# Mutating a minibinder against a TACK group glutaredoxin

The target is a glutaredoxin from the TACK group, with the sequence: MPILREKDREYVTKLFTEGLRDDVEIIVFTQDFECEYCRATRELAEEVASLSDKIHLIVHDFQSDTEKAKEMAVDKIPALIVRNPSHSFALRFFGIPSGYEFVSLIEDIVDSSRASSRLSPDTKQTIRSWGKKAHVQVFVTPTCPYCPRAVRLAHQMAIENPNIIADMVESIEFPQLANKYDVMAVPKIIVNERPAFEGALPEKQFVQSVILVADGSGSAPYS

The starting minibinder was: DEIEELFELLEKIKEDDNPYDFEDLLQFKKEMDEFFDKLEKILEKRKDPEEVEKIIKAIVKYTTHDNYKDSKNYKEDMKDALKEAQ

Here is the predicted structure of the unmutated complex.
């Protein structure tokens, strides 16, 4: 039974027809057992990929494809990764990108296909000129209306600078990880395993806060 | 003032939230992004860093999804489990 309603399929198909340029890969790491949302996440990815000839689905079994999981630094499932095979960025979702986060998935596919973010030119220049590594984790739930703002900003940073790895993390599916970072409300942004801030921010403040924490200066000024 | 107008706009976005259709979800995201663009321009006009910090802290609090009631026992259970593992 399809996860997407017919009118949602039609609307997303229209967006892909108008917006996609390069081919895009959706890579899913899944497991048939002990993974409550693996089947649904795979089925969602299959449906989204079916909406354009430019979207190519690749499915790996987490139990048996350990070398691929290591190469992509996938240590938990379900994992859904959006990439452009002509470029080096990877936009990562850990847990099902459903509810409000479905917008994040669709916008990420369009941006990945174009290998370009929607960030302002000044913000792009700041990100591109920054030379350190950052691992950004954005904790969310599917019912969080403001979470896509944070996820999309983090993923756009990853598009603009290959030193930045950005993950959506669905908090309910990964309770031990959420508790490690004391995630009591979402969105919560963790940079290089250190808390950075909660809530949604303007573009410049989001980027500045991520960079500040990644540079090792401690907590962001708004935390 | 400009700050009160921004909070009223944010309240309107929240009230118009309809998560059932993808087109509505996308429109909500667009309106949220436009709100933050306007906020950023207002903050650029403010000269007092302490005032800017207060505004940002209010926005952070307002845009944090508090699901405490829905997950209270879960988070307490996880904290207890981590204490016992130490």
């Amino acid at each position: 039974m399809p996860i997407l309603r017919e009118k949602d399929r039609e609307y997303v198909t229209k967006l892909f027809t108008e917006g996609l340029r390069d081919d895009v890969e959706i890579i899913v790491f899944t497991q048939d057992f002990e993974c409550e949302y693996c089947r649904a996440t795979r089925e969602l990815a299959e449906e989204v990929a079916s909406l354009s000839d430019k979207i190519h689905l690749i499915v790996h079994d987490f139990q048996s494809d350990t070398e691929k999981a290591k190469e992509m630094a996938v240590d938990k499932i379900p994992a859904l990764i959006v990439r452009n095979p002509s470029h080096s960025f990877a936009l990562r979702f850990f847990g099902i990108p459903s509810g409000y986060e479905f917008v994040s998935l669709i916008e990420d596919i369009v941006d990945s296909s174009r290998a370009s973010s929607r960030l302002s030119p000044d913000t792009k220049q700041t990100i591109r000129s920054w030379g350190k590594k950052a691992h950004v984790q954005v904790f969310v739930t599917p019912t969080c209306p403001y979470c896509p703002r944070a996820v999309r900003l983090a993923h756009q940073m990853a598009i603009e600078n290959p030193n930045i790895i950005a993950d959506m993390v669905e908090s309910i599916e990964f309770p031990q990880l959420a508790n490690k970072y004391d995630v009591m409300a979402v969105p919560k942004i963790i940079v290089n395993e250190r808390p950075a801030f909660e809530g949604a921010l303007p573009e410049k403040q989001f980027v500045q806060s991520v960079i500040l924490v990644a540079d090792g200066s401690g907590s962001a000024p708004y935390s | 003032d400009e700050i009160e107008e921004l909070f009223e706009l944010l309240e309107k976005i929240k009230e118009d939230d309809n998560p059932y259709d993808f087109e509505d979800l996308l429109q909500f995201k667009k309106e949220m992004d436009e709100f933050f663009d306007k906020l950023e321009k207002i903050l650029e006009k403010r000269k007092d860093p302490e005032e800017v910090e207060k505004i940002i802290k209010a926005i952070v609090k307002y845009t944090t999804h508090d699901n405490y009631k829905d997950s209270k026992n879960y988070k307490e259970d996880m904290k207890d489990a981590l204490k016992e593992a130490q």

All structures and outcomes here come from a predictive model rather than measurement, and real binding may differ.

1. Glu44Val/Asn67Ser/Tyr74His was neither a better nor a poorer predicted binder than the starting design, which remained the parent sequence. Valine gave up the salt bridge from Glu44 to the target's Lys204, while Ser67 settled against target Val186. Tyr74 had only grazed the target's Ile172, and histidine found no lasting partner. Either these contacts mattered little or the gains and losses cancelled.

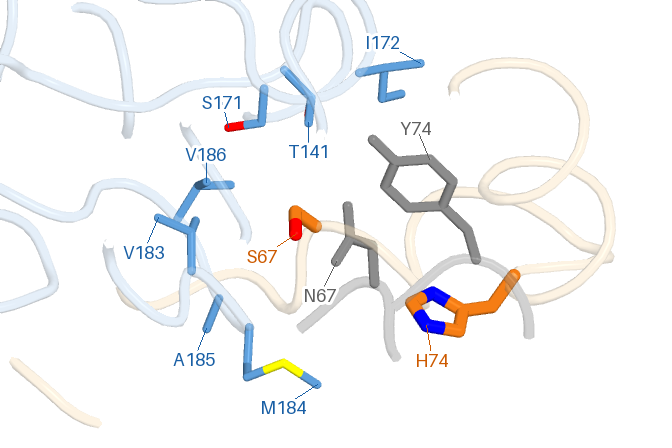
Asn67Ser and Tyr74His near target Thr141, Ile172, Met184 and Val186, with old side chains in gray, new ones in orange and target residues in blue. These views use one predicted model apiece and draw its polar contacts as dashes; the text follows the consensus of the predictions, so the two can differ.

2. Asp33Phe/Tyr74Phe/Lys79Arg was a far poorer predicted binder and was discarded. Asp33, on the binder's second helix, had paired with the target's Arg149, and phenylalanine removed that charge without making a stable contact of its own. Phe74 reached target Tyr146, and position 79 stayed off the interface. The broken salt bridge was the likeliest cost, though it was not tested alone.

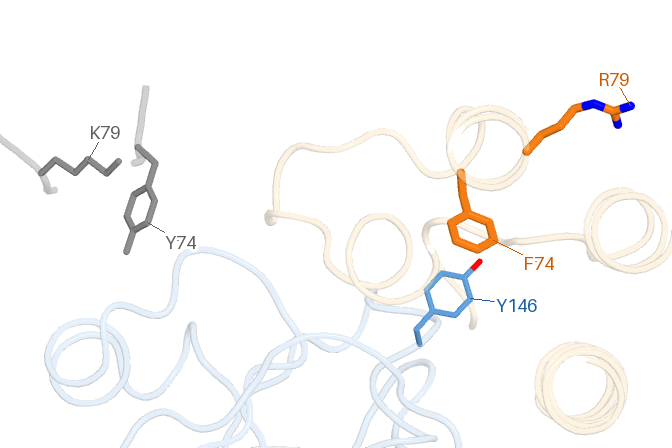
Tyr74Phe and Lys79Arg with target Tyr146, the old binder superposed on the new pose.

3. With Phe36Tyr/Leu39Met/Tyr74Ile, predicted binding was essentially unchanged, so the parent sequence stood. Phe36, also on the second helix, lay against the target's Arg149, Ala200, Leu201 and Pro202. Tyrosine kept all but Leu201 and added a hydrogen bond to the Ala200 backbone, suggesting room for a hydroxyl on the ring. Met39 only brushed target Pro202, where leucine had packed, and Ile74 made no lasting contact.

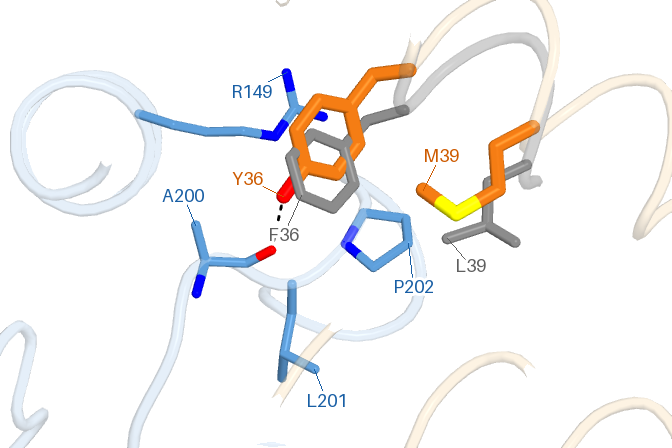
Phe36Tyr and Leu39Met beside target Arg149, Ala200, Leu201 and Pro202.

4. Phe36Arg/Thr63Leu/Tyr68Ile gave a much poorer predicted binder and was dropped. The model could not place it reliably on the target, so only the old contacts offered clues. Arginine would bring a positive charge next to the target's Arg149, and leucine lacks the hydroxyl with which Thr63 presumably bonded to the backbone of target Ala200. Either could have been responsible. Tyr68 had no stable target contact at this stage.

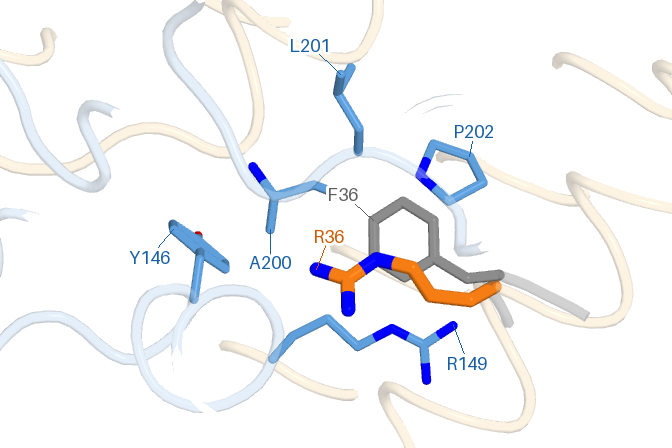
Phe36Arg with target Tyr146, Arg149 and Ala200 to Pro202.

5. The Asp21Ala/Asp33Ala/Lys79His mutant was a poorer predicted binder than the parent sequence and was not kept. In the loop before the second helix, Ala21 lost the aspartate's salt bridges to the target's Arg5 and Lys7, but also removed a negative charge near target Asp8. Ala33 could not pair with target Arg149, and His79 stayed clear of the target. The loss at 33 recalled mutant 2, although position 79 changed in both as well.

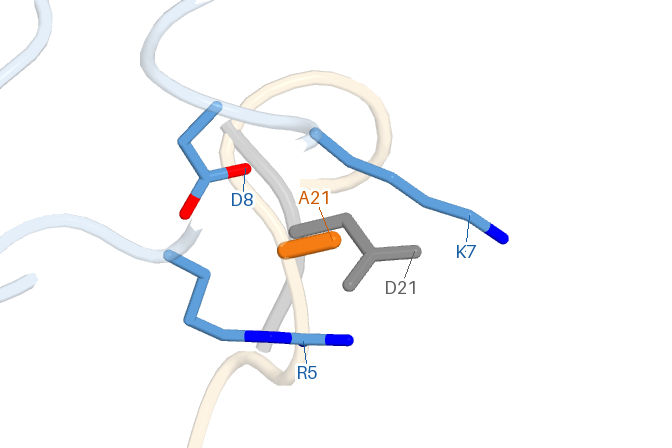
Asp21Ala near target Arg5, Lys7 and Asp8.

6. Met32Gln/Leu43Ile/Val60Gln was a better predicted binder and became the parent sequence. Gln32 kept methionine's contact with the target's Tyr146, let go of Arg149 and hydrogen-bonded to the Pro145 backbone. On the third helix, Val60 had simply rested on target Leu201; the longer glutamine kept that contact, lay along Tyr222 and bonded to the backbones of Glu198 and Tyr222. Ile43 sat more firmly against target Gln205. Glutamine can pack with its stem while its amide satisfies exposed backbone groups, which plausibly explained the gain, but no mutation could be credited individually.

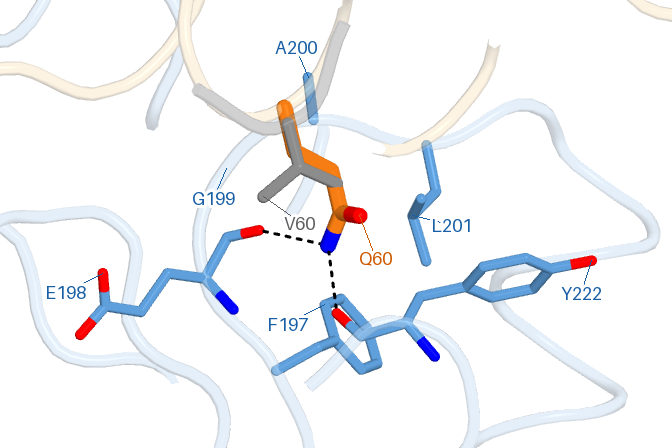
Val60Gln among target Phe197 to Leu201 and Tyr222.

7. Glu15Gln/Asn18Asp/Glu23Asn made no real difference to predicted binding and was not carried forward. Asp18 formed a salt bridge with the target's Arg5, and Asn23 added a hydrogen bond to target Tyr11, which glutamate had only leaned on. Meanwhile Gln15 loosened from target Pro145, and the binder's His65 lost target Thr143. The new polar bonds may have been offset, or been too exposed to water to add much.

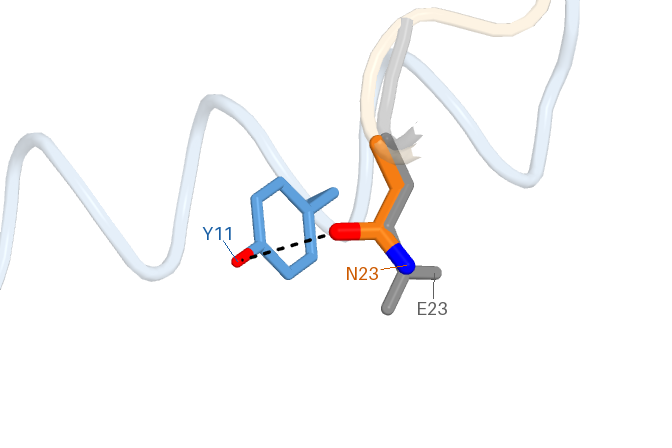
Glu23Asn beside target Tyr11.

8. Asp21Ser/Glu44Asp/His65Asn produced a better predicted binder, which took over as the parent sequence. Ser21 gave up the salt bridge to the target's Lys7 and removed the charge near Asp8, while Asp44 preserved the pairing with target Lys204. In the loop after the third helix, Asn65 shed histidine's contacts with target Thr143, Cys144 and Pro145 but kept the main-chain hydrogen bond to Val186. These losses did not readily explain an improvement. Relief of repulsion at 21 may have helped, though alanine offered the same relief in mutant 5, where other changes could have masked it.

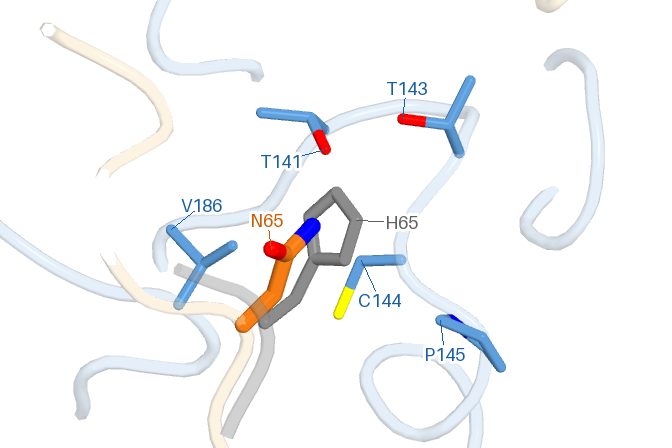
His65Asn with target Thr143, Cys144, Pro145 and Val186.

9. Tyr20Leu/Thr64Val/Asp70Asn came out level with the parent sequence as a predicted binder and was set aside. Position 20 bonded to the target's Arg5 through its main chain, so leucine served as tyrosine had. Val64 exchanged threonine's contact with target Ala185 and hydrogen bond to the Gly199 backbone for packing against Glu198. Position 70 had no stable partner before or after.

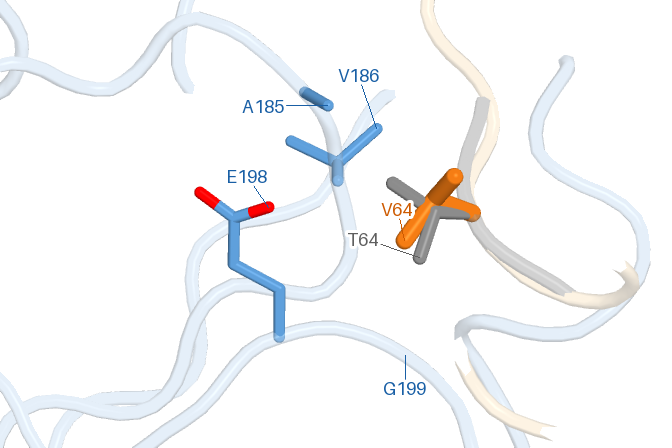
Thr64Val near target Ala185, Val186, Glu198 and Gly199.

10. A poorer predicted binder resulted from Tyr20Trp/Phe36Val/Asp66Glu, and the parent sequence was retained. Trp20 kept the main-chain bond to the target's Arg5, and Glu66 reached target Ala185. Val36, however, held only target Arg149 and Pro202, losing Ala200 and Leu201. The binder shifted, and its Pro19 and Leu25 left target Tyr100 and Val103, respectively. Valine was probably too small to stand in for the ring.

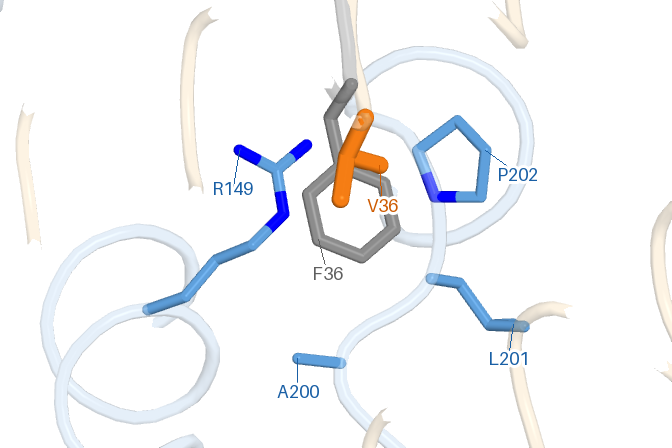
Phe36Val against target Arg149 and Ala200 to Pro202.

11. Lys29Leu/Gln60Met/Met78Leu was also a poorer predicted binder and went no further. Leu29 retained most of lysine's packing and removed a positive charge near the target's Arg152, but forfeited the salt bridge to Glu107. Met60 packed against target Phe197, Leu201 and Tyr222 without glutamine's hydrogen bonds, and Leu78 lost methionine's contact with target Tyr37. Hydrophobic contact seemed an inadequate substitute for the polar bonds, although the blame could not be apportioned.

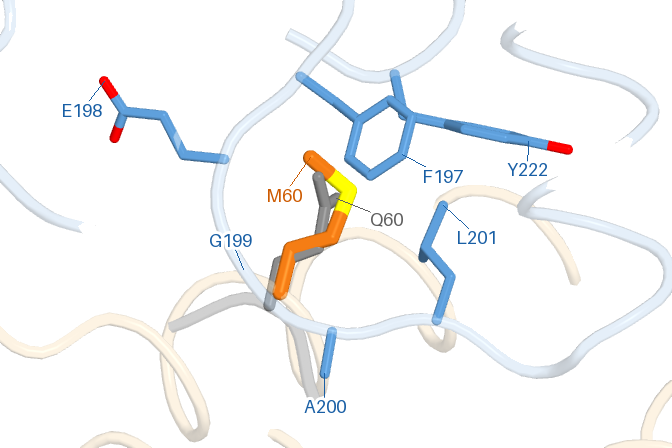
Gln60Met among target Phe197 to Leu201 and Tyr222.

12. Leu25Lys/Thr64Val/Asp66Ala left predicted binding about where it was, and the parent sequence stayed. Lys25 kept leucine's contact with the target's Tyr100, presumably through its aliphatic stem, and traded Val103 for Gly99. Val64 touched target Ala185 and Glu198 but again lacked the bond to Gly199. Ala66, like the aspartate, only skimmed target Met184 and Ala185.

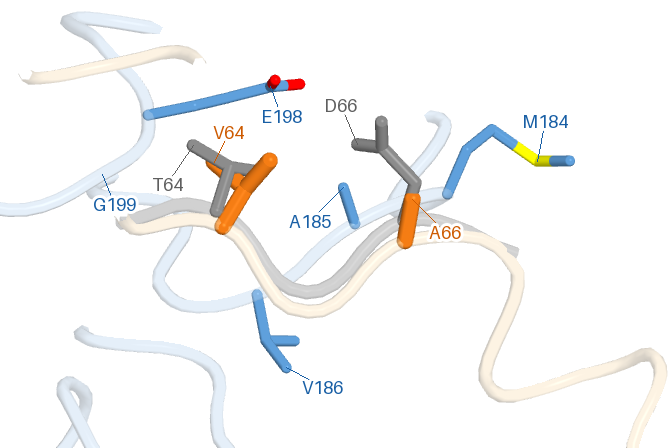
Thr64Val and Asp66Ala beside target Met184 to Val186, Glu198 and Gly199.

13. Tyr20Leu/Thr64Val/Asp66Ala was no better or poorer a predicted binder and was not adopted. Leu20 kept the main-chain bond to the target's Arg5, and Val64 and Ala66 behaved as in mutant 12. Valine at 64 had now been tolerated in several combinations, so the threonine's hydrogen bond appeared dispensable.

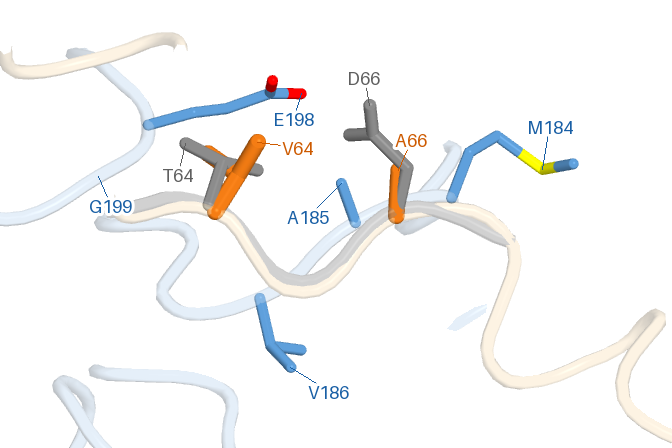
Thr64Val and Asp66Ala with target Met184, Ala185, Glu198 and Gly199.

14. Asp33Asn/Phe36Pro/Glu40Leu was a far poorer predicted binder and was rejected. All the mutations lay along one face of the second helix. Asn33 reduced the salt bridge with the target's Arg149 to a hydrogen bond, and Pro36 kept just a glancing contact with that arginine. Leu40 still touched target Pro202 but lost glutamate's hydrogen bonds to the Glu203 and Lys204 backbone. The binder shifted on the target, probably from these combined losses and proline's tendency to disrupt a helix.

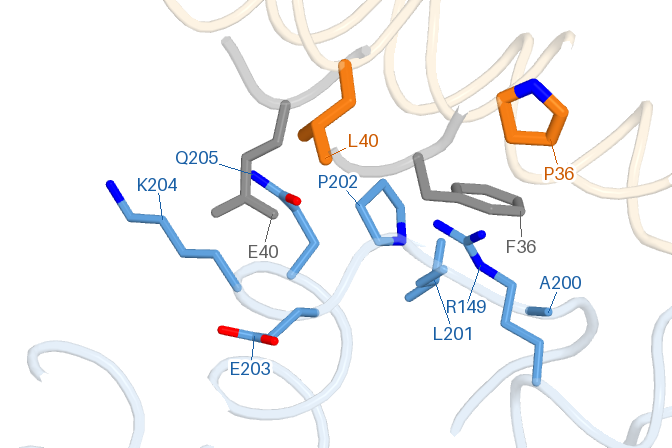
Glu40Leu and Phe36Pro with target Arg149 and Ala200 to Gln205.

15. Phe7Leu/Pro19Asn/Met78Phe yielded a poorer predicted binder, leaving the parent sequence in place. Asn19 abandoned proline's contact with the target's Tyr100 and merely grazed Arg5. Phe78 lost target Tyr37, as leucine had in mutant 11. Position 7 had no stable target contact with either side chain, so any effect there was presumably indirect. The binder's Leu10 and Phe28 also left target Tyr146, suggesting that the changes spread beyond the mutated sites.

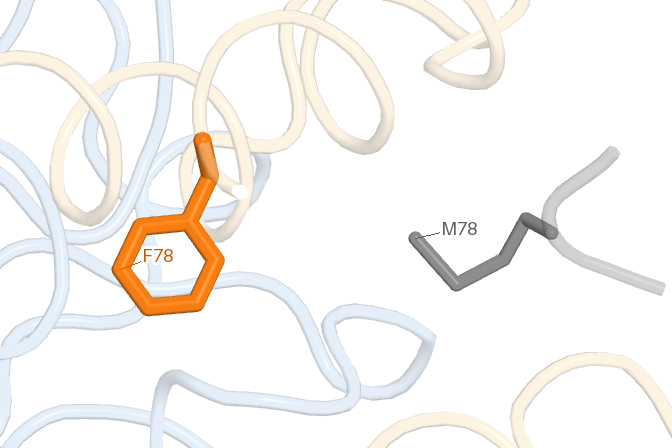
Met78Phe, with the old binder superposed on the new pose and no target residue near enough to draw.

16. Lys14Arg/Gln32Arg/Phe36Met was a poorer predicted binder and was not retained. Arg32 lost glutamine's hydrogen bond to the backbone of target Pro145 and lay against Arg149, a like charge. Met36 touched the target's Tyr146, Arg149 and Pro202 but missed Ala200 and Leu201, and Arg14 lost lysine's faint contact with Tyr146. Charge repulsion and the missing ring were both plausible causes.

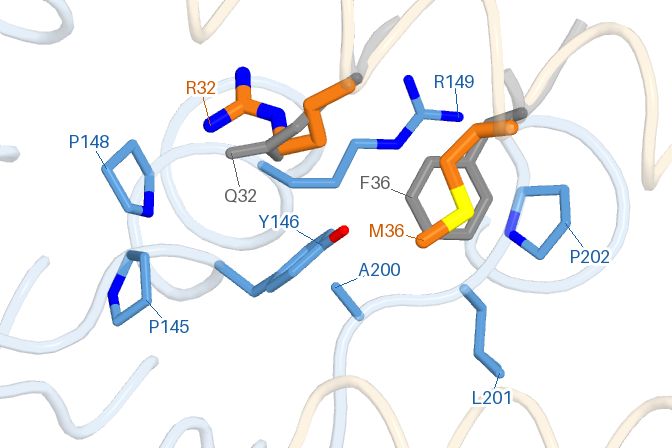
Phe36Met and Gln32Arg near target Pro145, Tyr146, Arg149 and Ala200 to Pro202.

The best design was mutant 8, a better predicted binder than the start, with a confidently modelled interface. It carried Met32Gln/Leu43Ile/Val60Gln and Asp21Ser/Glu44Asp/His65Asn, giving the sequence: DEIEELFELLEKIKEDDNPYSFEDLLQFKKEQDEFFDKLEKIIDKRKDPEEVEKIIKAIQKYTTNDNYKDSKNYKEDMKDALKEAQ

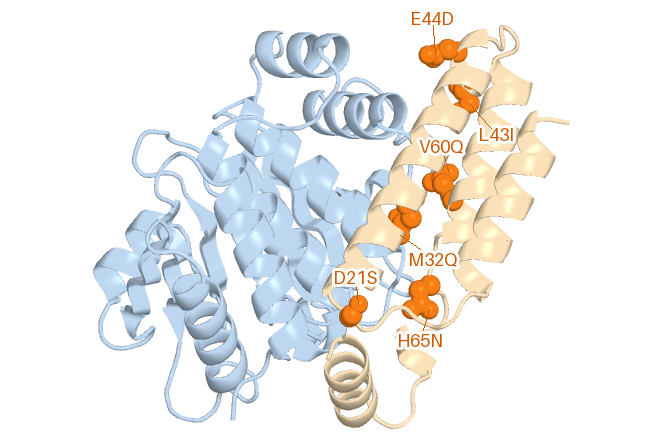
The final complex, with the target in pale blue, the binder in pale orange and side chains that differ from the start as orange spheres.

For this target, the predictions favor a second helix that combines aromatic packing with well-placed polar groups. Binder position 36 appears to need an aromatic ring, phenylalanine or tyrosine, spanning the target's Arg149, Ala200 and Pro202; every mutant with another residue there was a poorer predicted binder. The binder's Phe22 sits among target Tyr11, Val12, Leu15, Phe102, Val103 and Ile106, and its Phe28 against Tyr100, Pro145 and Tyr146, though neither was mutated. Favored charges are Asp33 opposite target Arg149 and, less certainly, Lys29 opposite Glu107.

Exposed target backbone appears to want hydrogen-bonding partners: the binder's Gln32 for Pro145, Glu40 for Glu203 and Lys204, Gln60 for Glu198 and Tyr222, and Thr63 for Ala200. Binder positions 20 and 65 bond through their main chains, and 25, 64 and 66 tolerated substitution, while Pro19 and Met78 seem worth keeping. The predictions argue against positive charge at 32 or 36, proline within the second helix, and hydrophobic replacements for the polar residues at 29, 33, 40, 60 and 63. Because mutations always came in groups, each of these preferences remains an inference.